# Substitutions in a minibinder against MUS81

Our target is the ERCC4 domain of the crossover junction endonuclease MUS81 from Arabidopsis thaliana.

Target sequence: ILILDDREKFATKGSRSRNIVENICSEFNIKIEVRRLPVGDCIWIARHKYLETEYVLDFIAERKNVDDMRSSIRDNRYRDQKLRLQRSGFKKLIYILEGD

Starting minibinder: QKFSKLGKAGFLLLVLAIISKLFPILSEDDDGDVSFEEELGDDVTMNFSKNAKYAVITFRSKKRRVTVIIEPADADDAIAELLSQ

The predicted pose of the binder on its target:
């Protein structure tokens, strides 16, 4: 199950956006939930059918514009990444870089 | 399937869904290199490249490019190349 932070703009005002979500979820067998996340923009969980326990997978994603990433290289981005990983317990960080 | 017509939010959702399907490959601790290219629907090209340290996935259409970097702390060369365009 894909968990999206509720501060991300996946806002859908028309049926068209809802149809897109449904098509992608059906095509790839993915469920999407929106929750407030303390760290990161997106995480993945596995949910046990009988026990309803949730297992958080090792990956956490951050979304950045390419211009923001250029700024991050000049900053202490490795330190910020390391601190985020240490706080969250996730083993692997994923950067999703949007560029034109 | 016509993924090239997706808006920004829809394209991002496509990207996240594909990442989810690639987790078995991304979770492996082996040092084998993996590289392949795949067409998604009519007009989106996905390129996957993985080595022992990091992975890079690119998604391209006429209007949009998204680059996904897994383990970016180990991917300085790939990040520098992306940002030099």
């Amino acid at each position: 199950i894909l968990i999206l932070d509720d501060r991300e703009k996946f806002a859908t005002k028309g049926s068209r956006s809802r149809n897109i979500v449904e098509n992608i979820c059906s095509e790839f067998n993915i469920k999407i939930e929106v929750r407030r996340l303390p760290v990161g923009d997106c995480i993945w969980i596995a949910r046990h059918k009988y026990l309803e326990t949730e297992y958080v997978l090792d990956f956490i994603a951050e979304r950045k514009n390419v211009d923001d990433m250029r700024s991050s290289i000049r900053d202490n981005r490795y330190r910020d990444q390391k601190l985020r990983l240490q706080r969250s317990g996730f083993k692997k960080l994923i950067y999703i870089l949007e560029g034109d | 399937q016509k993924f090239s017509k997706l808006g920004k939010a829809g394209f991002l959702l496509l990207v996240l869904a594909i990442i989810s399907k690639l987790f078995p490959i991304l979770s492996e601790d082996d040092d084998g290199d993996v590289s392949f290219e795949e067409e998604l629907g009519d007009d989106v090209t996905m390129n996957f490249s993985k080595n022992a340290k990091y992975a890079v996935i690119t998604f391209r259409s006429k209007k949009r490019r998204v680059t996904v970097i897994i383990e970016p702390a180990d991917a300085d060369d790939a990040i520098a190349e992306l940002l030099s365009q």

Every structure and every effect on binding described here is a computational prediction, not a measurement.

## L12E

We begin with L12E, in the binder's first helix, and predicted binding is about unchanged. Leucine rests against target F10 and R63. Glutamate forms a salt bridge with R63 but also sits near the target's negative E98, so attraction and repulsion may cancel. The starting design remains our template, the best design so far, on which the next variant is built.

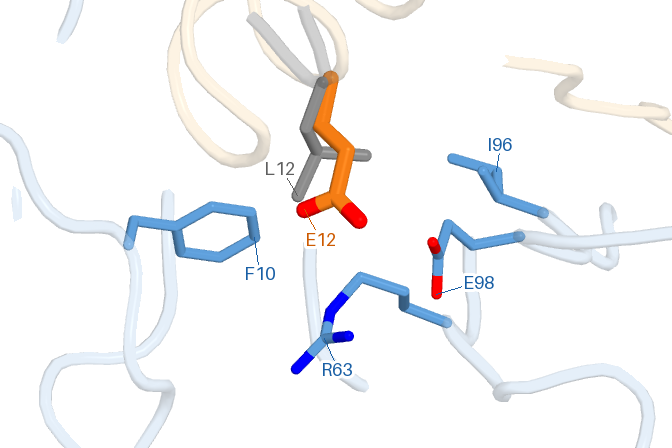
L12E beside target F10, R63 and E98, with the old side chain gray, the new one orange and target residues blue. Throughout, dashed lines are the polar contacts of just the one model drawn; only those that persist from model to model count as bonds in the text.

## T67I

T67I, in the binder's fourth strand, ranks level with the template and is set aside. Either residue hydrogen bonds to target L97 backbone to backbone, which may explain why the side chain matters little.

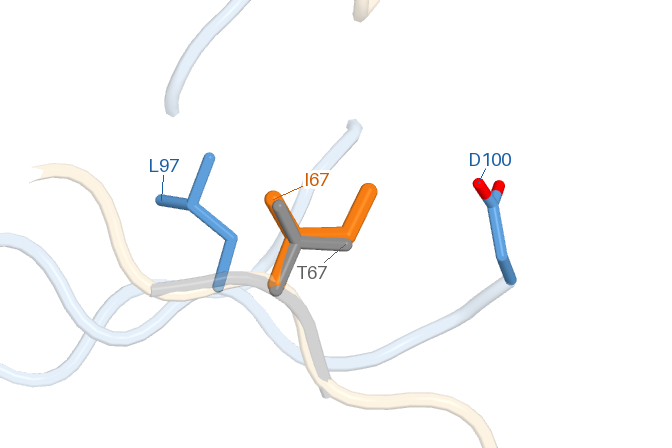
T67I with target L97 and D100.

## A9V

Back in the first helix, A9V is expected to help slightly. Both residues touch target F10. Elsewhere, binder L12 gains contact with target I96, and binder L26 gains a backbone hydrogen bond to target K92. The benefit could therefore come from a small shift in how the helix sits. This variant becomes the template.

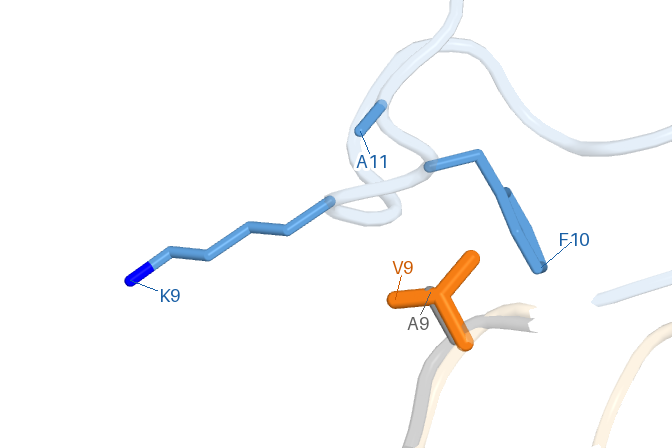
A9V near target K9, F10 and A11.

## K8R, A75S and D77N

Together, K8R, A75S and D77N rank slightly higher. In the first helix, arginine keeps lysine's salt bridge to target E98 and also lies against that residue, though the target's positive R63 is still close. In the loop after the fourth strand, serine adds a hydrogen bond to target K82, and asparagine meets target Y78. We cannot divide the credit, and all three carry forward.

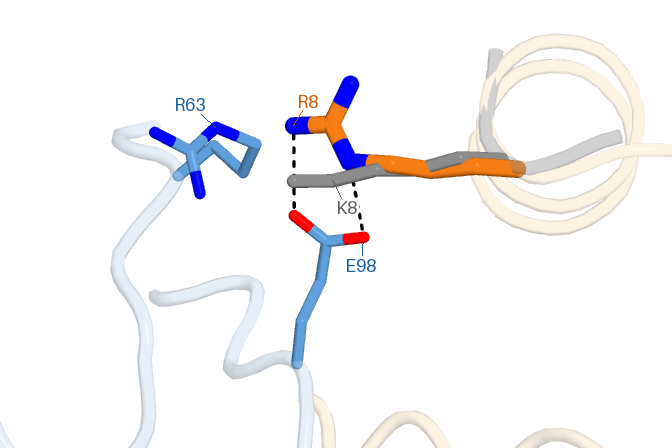
K8R with target R63 and E98.

## R8K, L14A and E71G

The variant with R8K, L14A and E71G is predicted to bind worse. In the first helix, lysine still pairs with target E98, and alanine still reaches target F28. The strand loses more: binder E71 makes a salt bridge to target K82 and hydrogen bonds to target Y78 and Y95, whereas glycine keeps only the backbone bond to target L93. Losing that polar network is a plausible cause, though it is not tested alone. We keep the template.

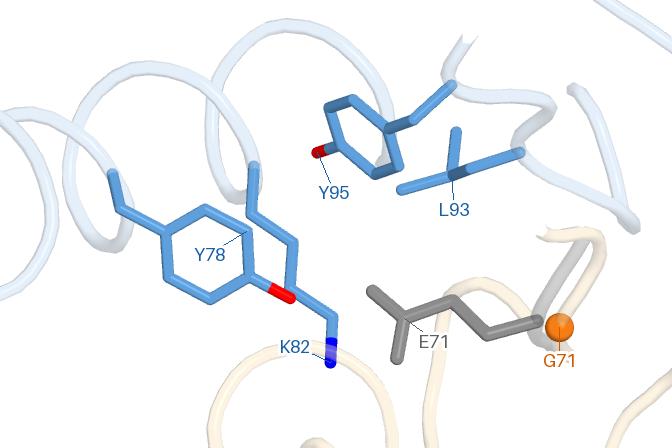
E71G among target Y78, K82, L93 and Y95.

## G10L, S20M, K21Y and A73W

Combining G10L, S20M, K21Y and A73W is expected to reduce affinity. Along the first helix, leucine reaches target I20 and V21, tyrosine preserves lysine's contacts with target F28, and methionine trades serine's hydrogen bond to target W44 for nonpolar contact. In the loop, tryptophan extends to target K82, L85 and F90.

Notice that these larger side chains touch more of the target, yet the variant is discarded. The missing hydrogen bond may contribute, as may a shift in the helix, since binder V9, L16 and I19 each lose a contact.

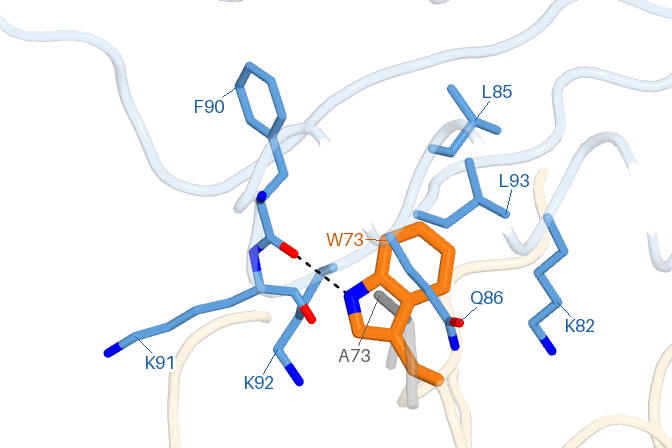
A73W with target K82, L85, Q86, F90, K91 and L93.

## F3W, S20T, F23L and I79V

With F3W, S20T, F23L and I79V, the design is slightly superior by the score. Tryptophan brings position 3, in the opening loop, against target E27 and F28. In the first helix, threonine keeps the hydrogen bond to target W44 while adding nonpolar contact there and with target I30. Leucine holds on to target W44 and F59 but lets go of L57. In the second helix, valine adds target M69 to the contacts with Y78 and Y95. Any of these could contribute, and all four enter the template.

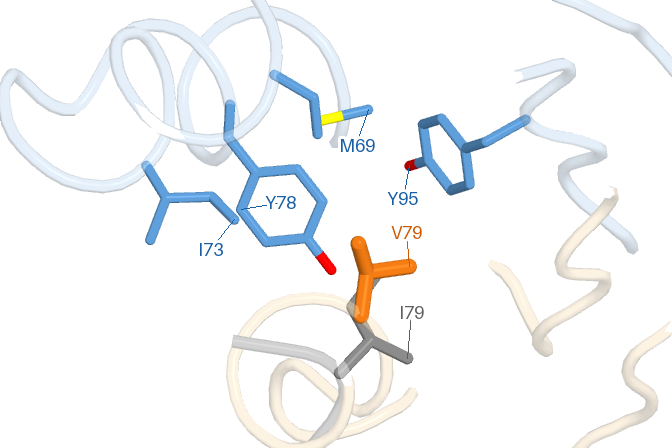
I79V among target M69, I73, Y78 and Y95.

## R8I, A17F, R65Y and N77I

R8I, A17F, R65Y and N77I are together expected to hurt. Phenylalanine reaches from the first helix into a broad hydrophobic patch that includes target L2, I24, F28 and I32, and tyrosine keeps the strand's backbone bond to target G99. But isoleucine at position 8 gives up the salt bridge to target E98, and isoleucine at 77 leaves target Y78. Those losses, or crowding by the phenylalanine, could explain the drop. None is kept.

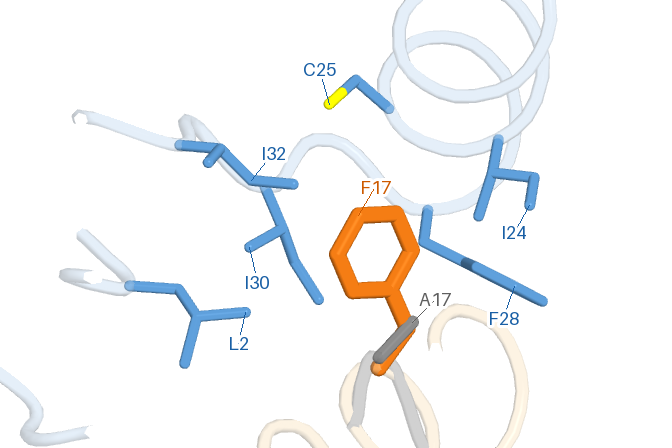
A17F with target L2, I24, C25, F28, I30 and I32.

## V79Y

V79Y leaves predicted affinity about where it was. Valine, in the second helix, nestles among target M69, Y78 and Y95, while tyrosine only grazes Y78. New contacts from neighboring binder N77, A78 and A80 may compensate. Valine stays.

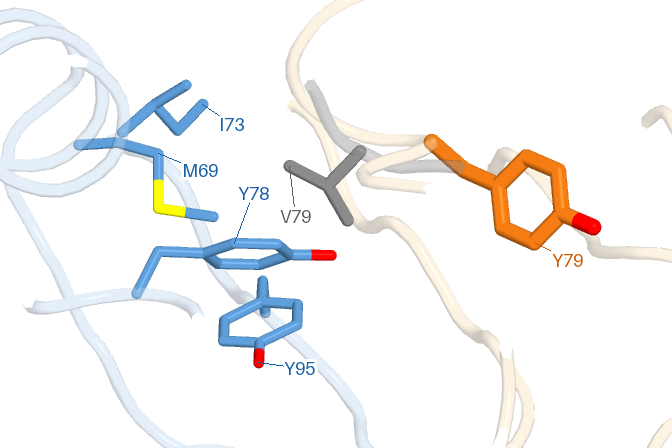
V79Y near target M69, I73, Y78 and Y95.

## V9W, T67P, V68I and I69Y

The combination of V9W, T67P, V68I and I69Y is slightly inferior by the score. Tryptophan spans target F10 and R63, while in the strand isoleucine meets target I96 and tyrosine meets target L97. Proline retains a backbone bond to L97, but the nearby one between binder R65 and target G99 disappears. Proline often suits strands poorly and may disturb this one, though binder R8 and L12 also lose close contact with target E98. The template stands.

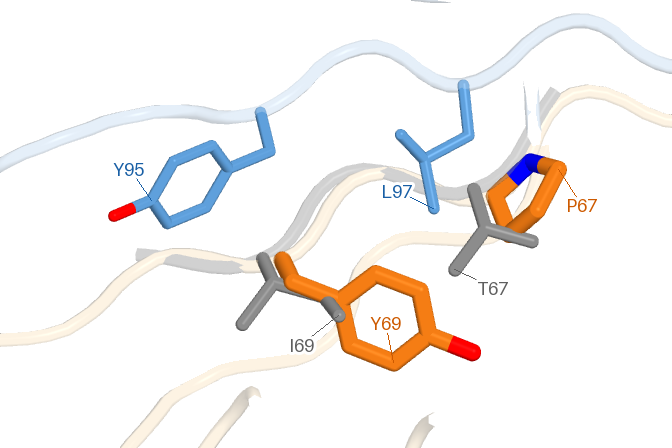
I69Y and T67P alongside target Y95 and L97.

## A80P

A80P is expected to enhance affinity slightly. Alanine, in the second helix, touches target I73; proline touches both I73 and Y78, although binder L83 loses its contact with I73. This substitution comes alone, so it earns the credit, perhaps because its compact ring fits well against the tyrosine. We carry it forward.

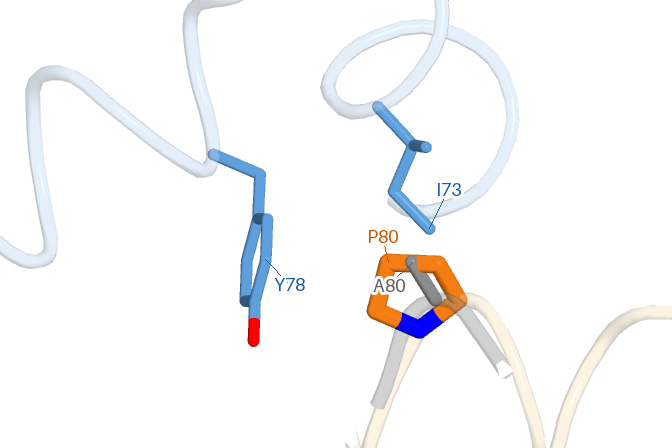
A80P beside target I73 and Y78.

## T67V

T67V is predicted to bind about as well as the template. The strand's backbone bond to target L97 persists, as it does with isoleucine, suggesting again that threonine's hydroxyl is dispensable. With no clear gain, threonine remains.

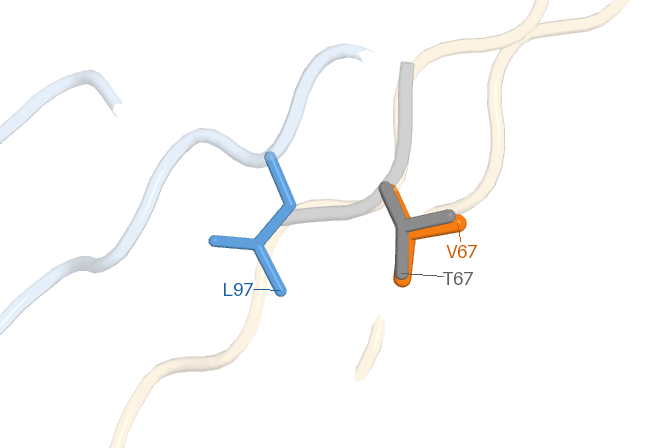
T67V next to target L97.

## S27A, E38K, N47D and P72D

S27A, E38K, N47D and P72D make no appreciable difference to the ranking. Alanine keeps the first helix's contact with target F59, and binder positions 38 and 47, in the first two strands, make no lasting contact before or after. Aspartate at 72 gives the fourth strand a salt bridge to target K92, but the variant shows no net benefit and is not adopted.

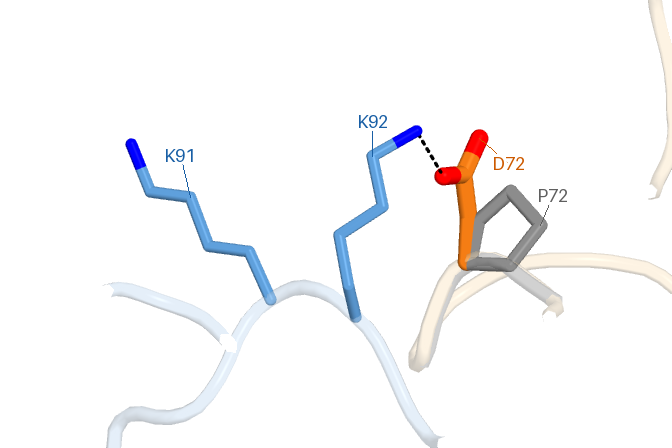
P72D with target K91 and K92.

## L14T

L14T is expected neither to help nor to hurt. Threonine still touches target F28 from the first helix, so a smaller, more polar residue seems sufficient. Binder W3 loses its contacts with target E27 and F28, while binder Q1 and L13 pick up others. We retain leucine.

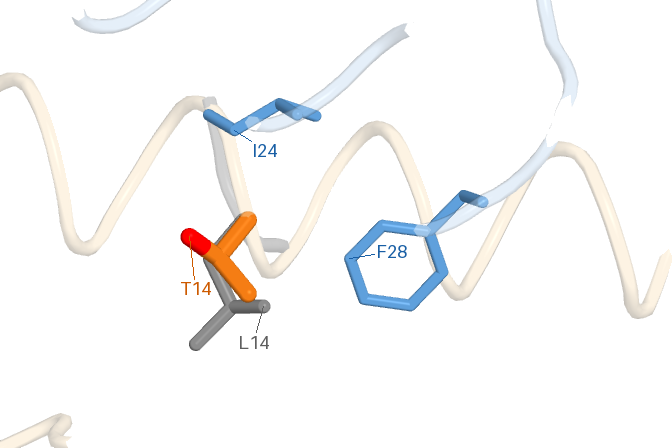
L14T near target I24 and F28.

## K21V

Further along that helix, K21V is comparable by the score. Valine stays against target F28 but cannot make lysine's hydrogen bond to its backbone. Either that bond is worth little, or a new salt bridge between binder K2 and target E27 offsets it. The template is unchanged.

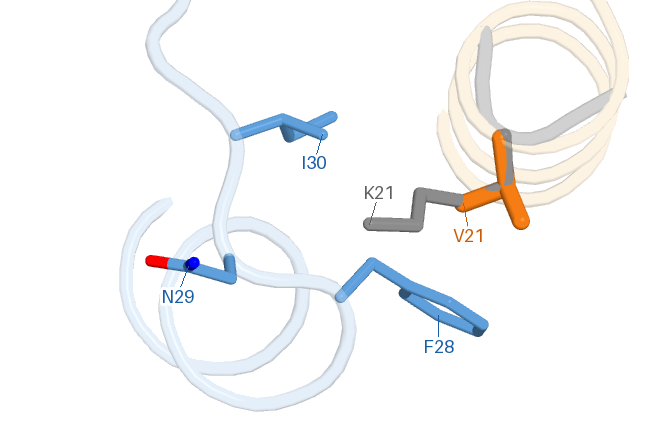
K21V with target F28, N29 and I30.

## V9F

V9F has essentially no effect on predicted binding. Phenylalanine keeps the contact with target F10 and extends to target S17 and V21. Meanwhile binder L16 parts from target F10, and binder T20 from target I30, so the helix may simply be exchanging contacts. We stay with valine.

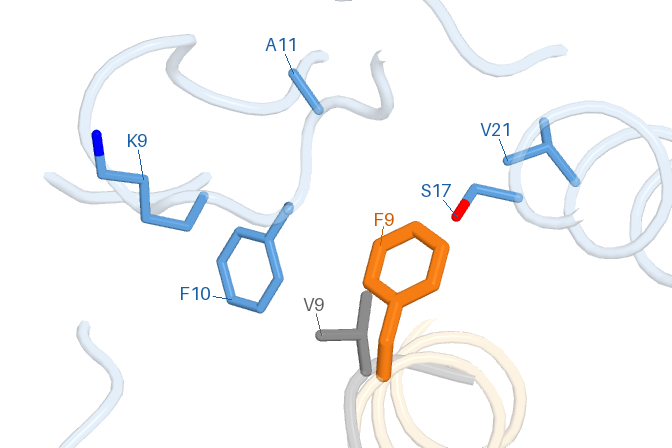
V9F among target F10, S17 and V21.

## I70T

In the fourth strand, I70T ranks about the same as the template. Threonine, branched like isoleucine, still leans on target I94, which suggests that this contact tolerates a smaller side chain with a hydroxyl. It is not carried forward.

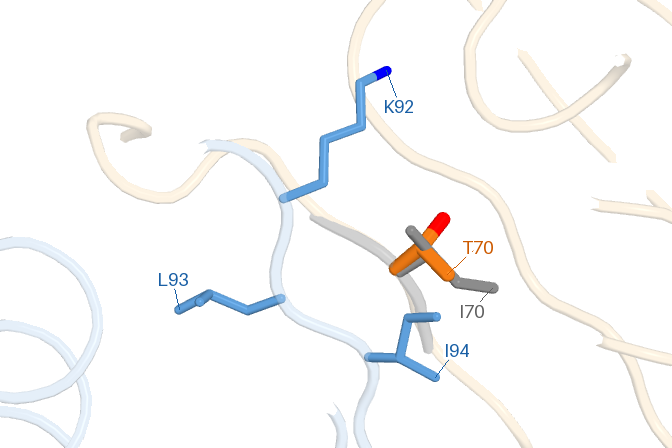
I70T alongside target K92, L93 and I94.

## V9A, L12I, I18V and I70V

V9A, L12I, I18V and I70V together leave expected affinity much the same. Alanine only brushes target F10, but isoleucine at 12 now reaches it, possibly making up for the reversal of A9V. The valines at 18 and 70 preserve contact with target F28 and I94, respectively. The template again stands.

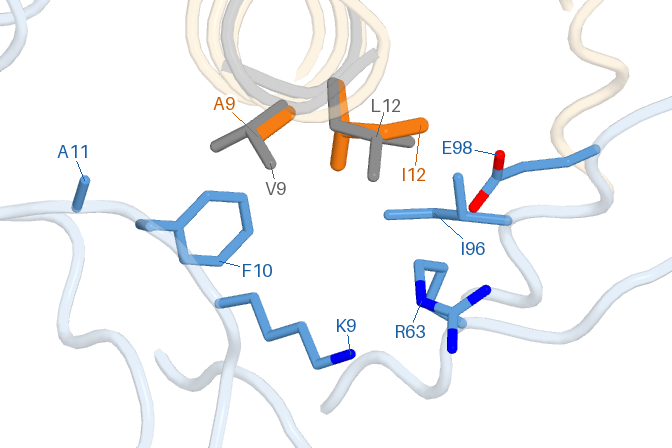
L12I and V9A near target F10, R63, I96 and E98.

## The final design and what the predictions favor

The best design overall is the template obtained with A80P. It carries F3W, K8R, A9V, S20T, F23L, A75S, D77N, I79V and A80P. Each accepted step is slight, yet the result ranks far higher than the start. Its interface is predicted with moderate confidence.

Final sequence: QKWSKLGRVGFLLLVLAIITKLLPILSEDDDGDVSFEEELGDDVTMNFSKNAKYAVITFRSKKRRVTVIIEPADSDNAVPELLSQ

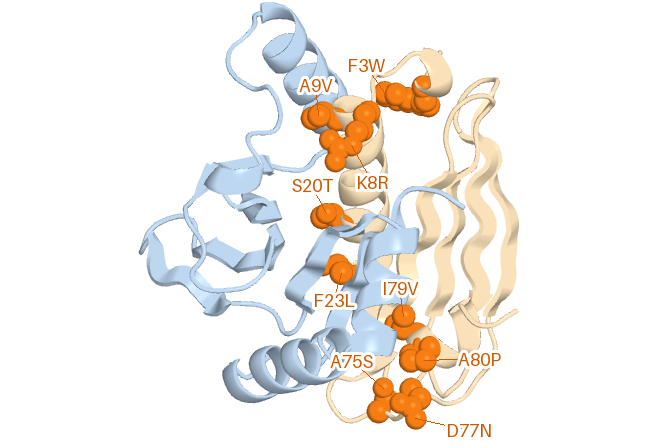
The final complex, with the target pale blue, the binder pale orange and side chains that differ from the start as orange spheres.

So what does this target want? The predictions favor a largely hydrophobic first helix, with binder V9, L16, I19 and L23 covering target F10, W44, F59, I94 and I96, and binder positions 14, 17, 18 and 21 around target F28. Binder L16 and I19 are never varied, so their importance rests on modelled contacts alone. The higher-ranking designs also keep a positive side chain at 8 for target E98 and a small hydroxyl-bearing one at 20 for target W44.

The fourth strand pairs with the target through its backbone at 65, 67, 69 and 71. It accepts several branched side chains at 67 and 70, while glutamate appears to suit 71, where it reaches target Y78, K82 and Y95. In the second helix, the predictions favor proline at 80 against target I73 and Y78, with valine or tyrosine doing about equally well at 79.

The cautions come from combined substitutions and are less certain. The predictions favor avoiding the loss of polar partners at binder positions 8, 20 and 71, proline at 67 in the paired strand, and several bulky additions at once.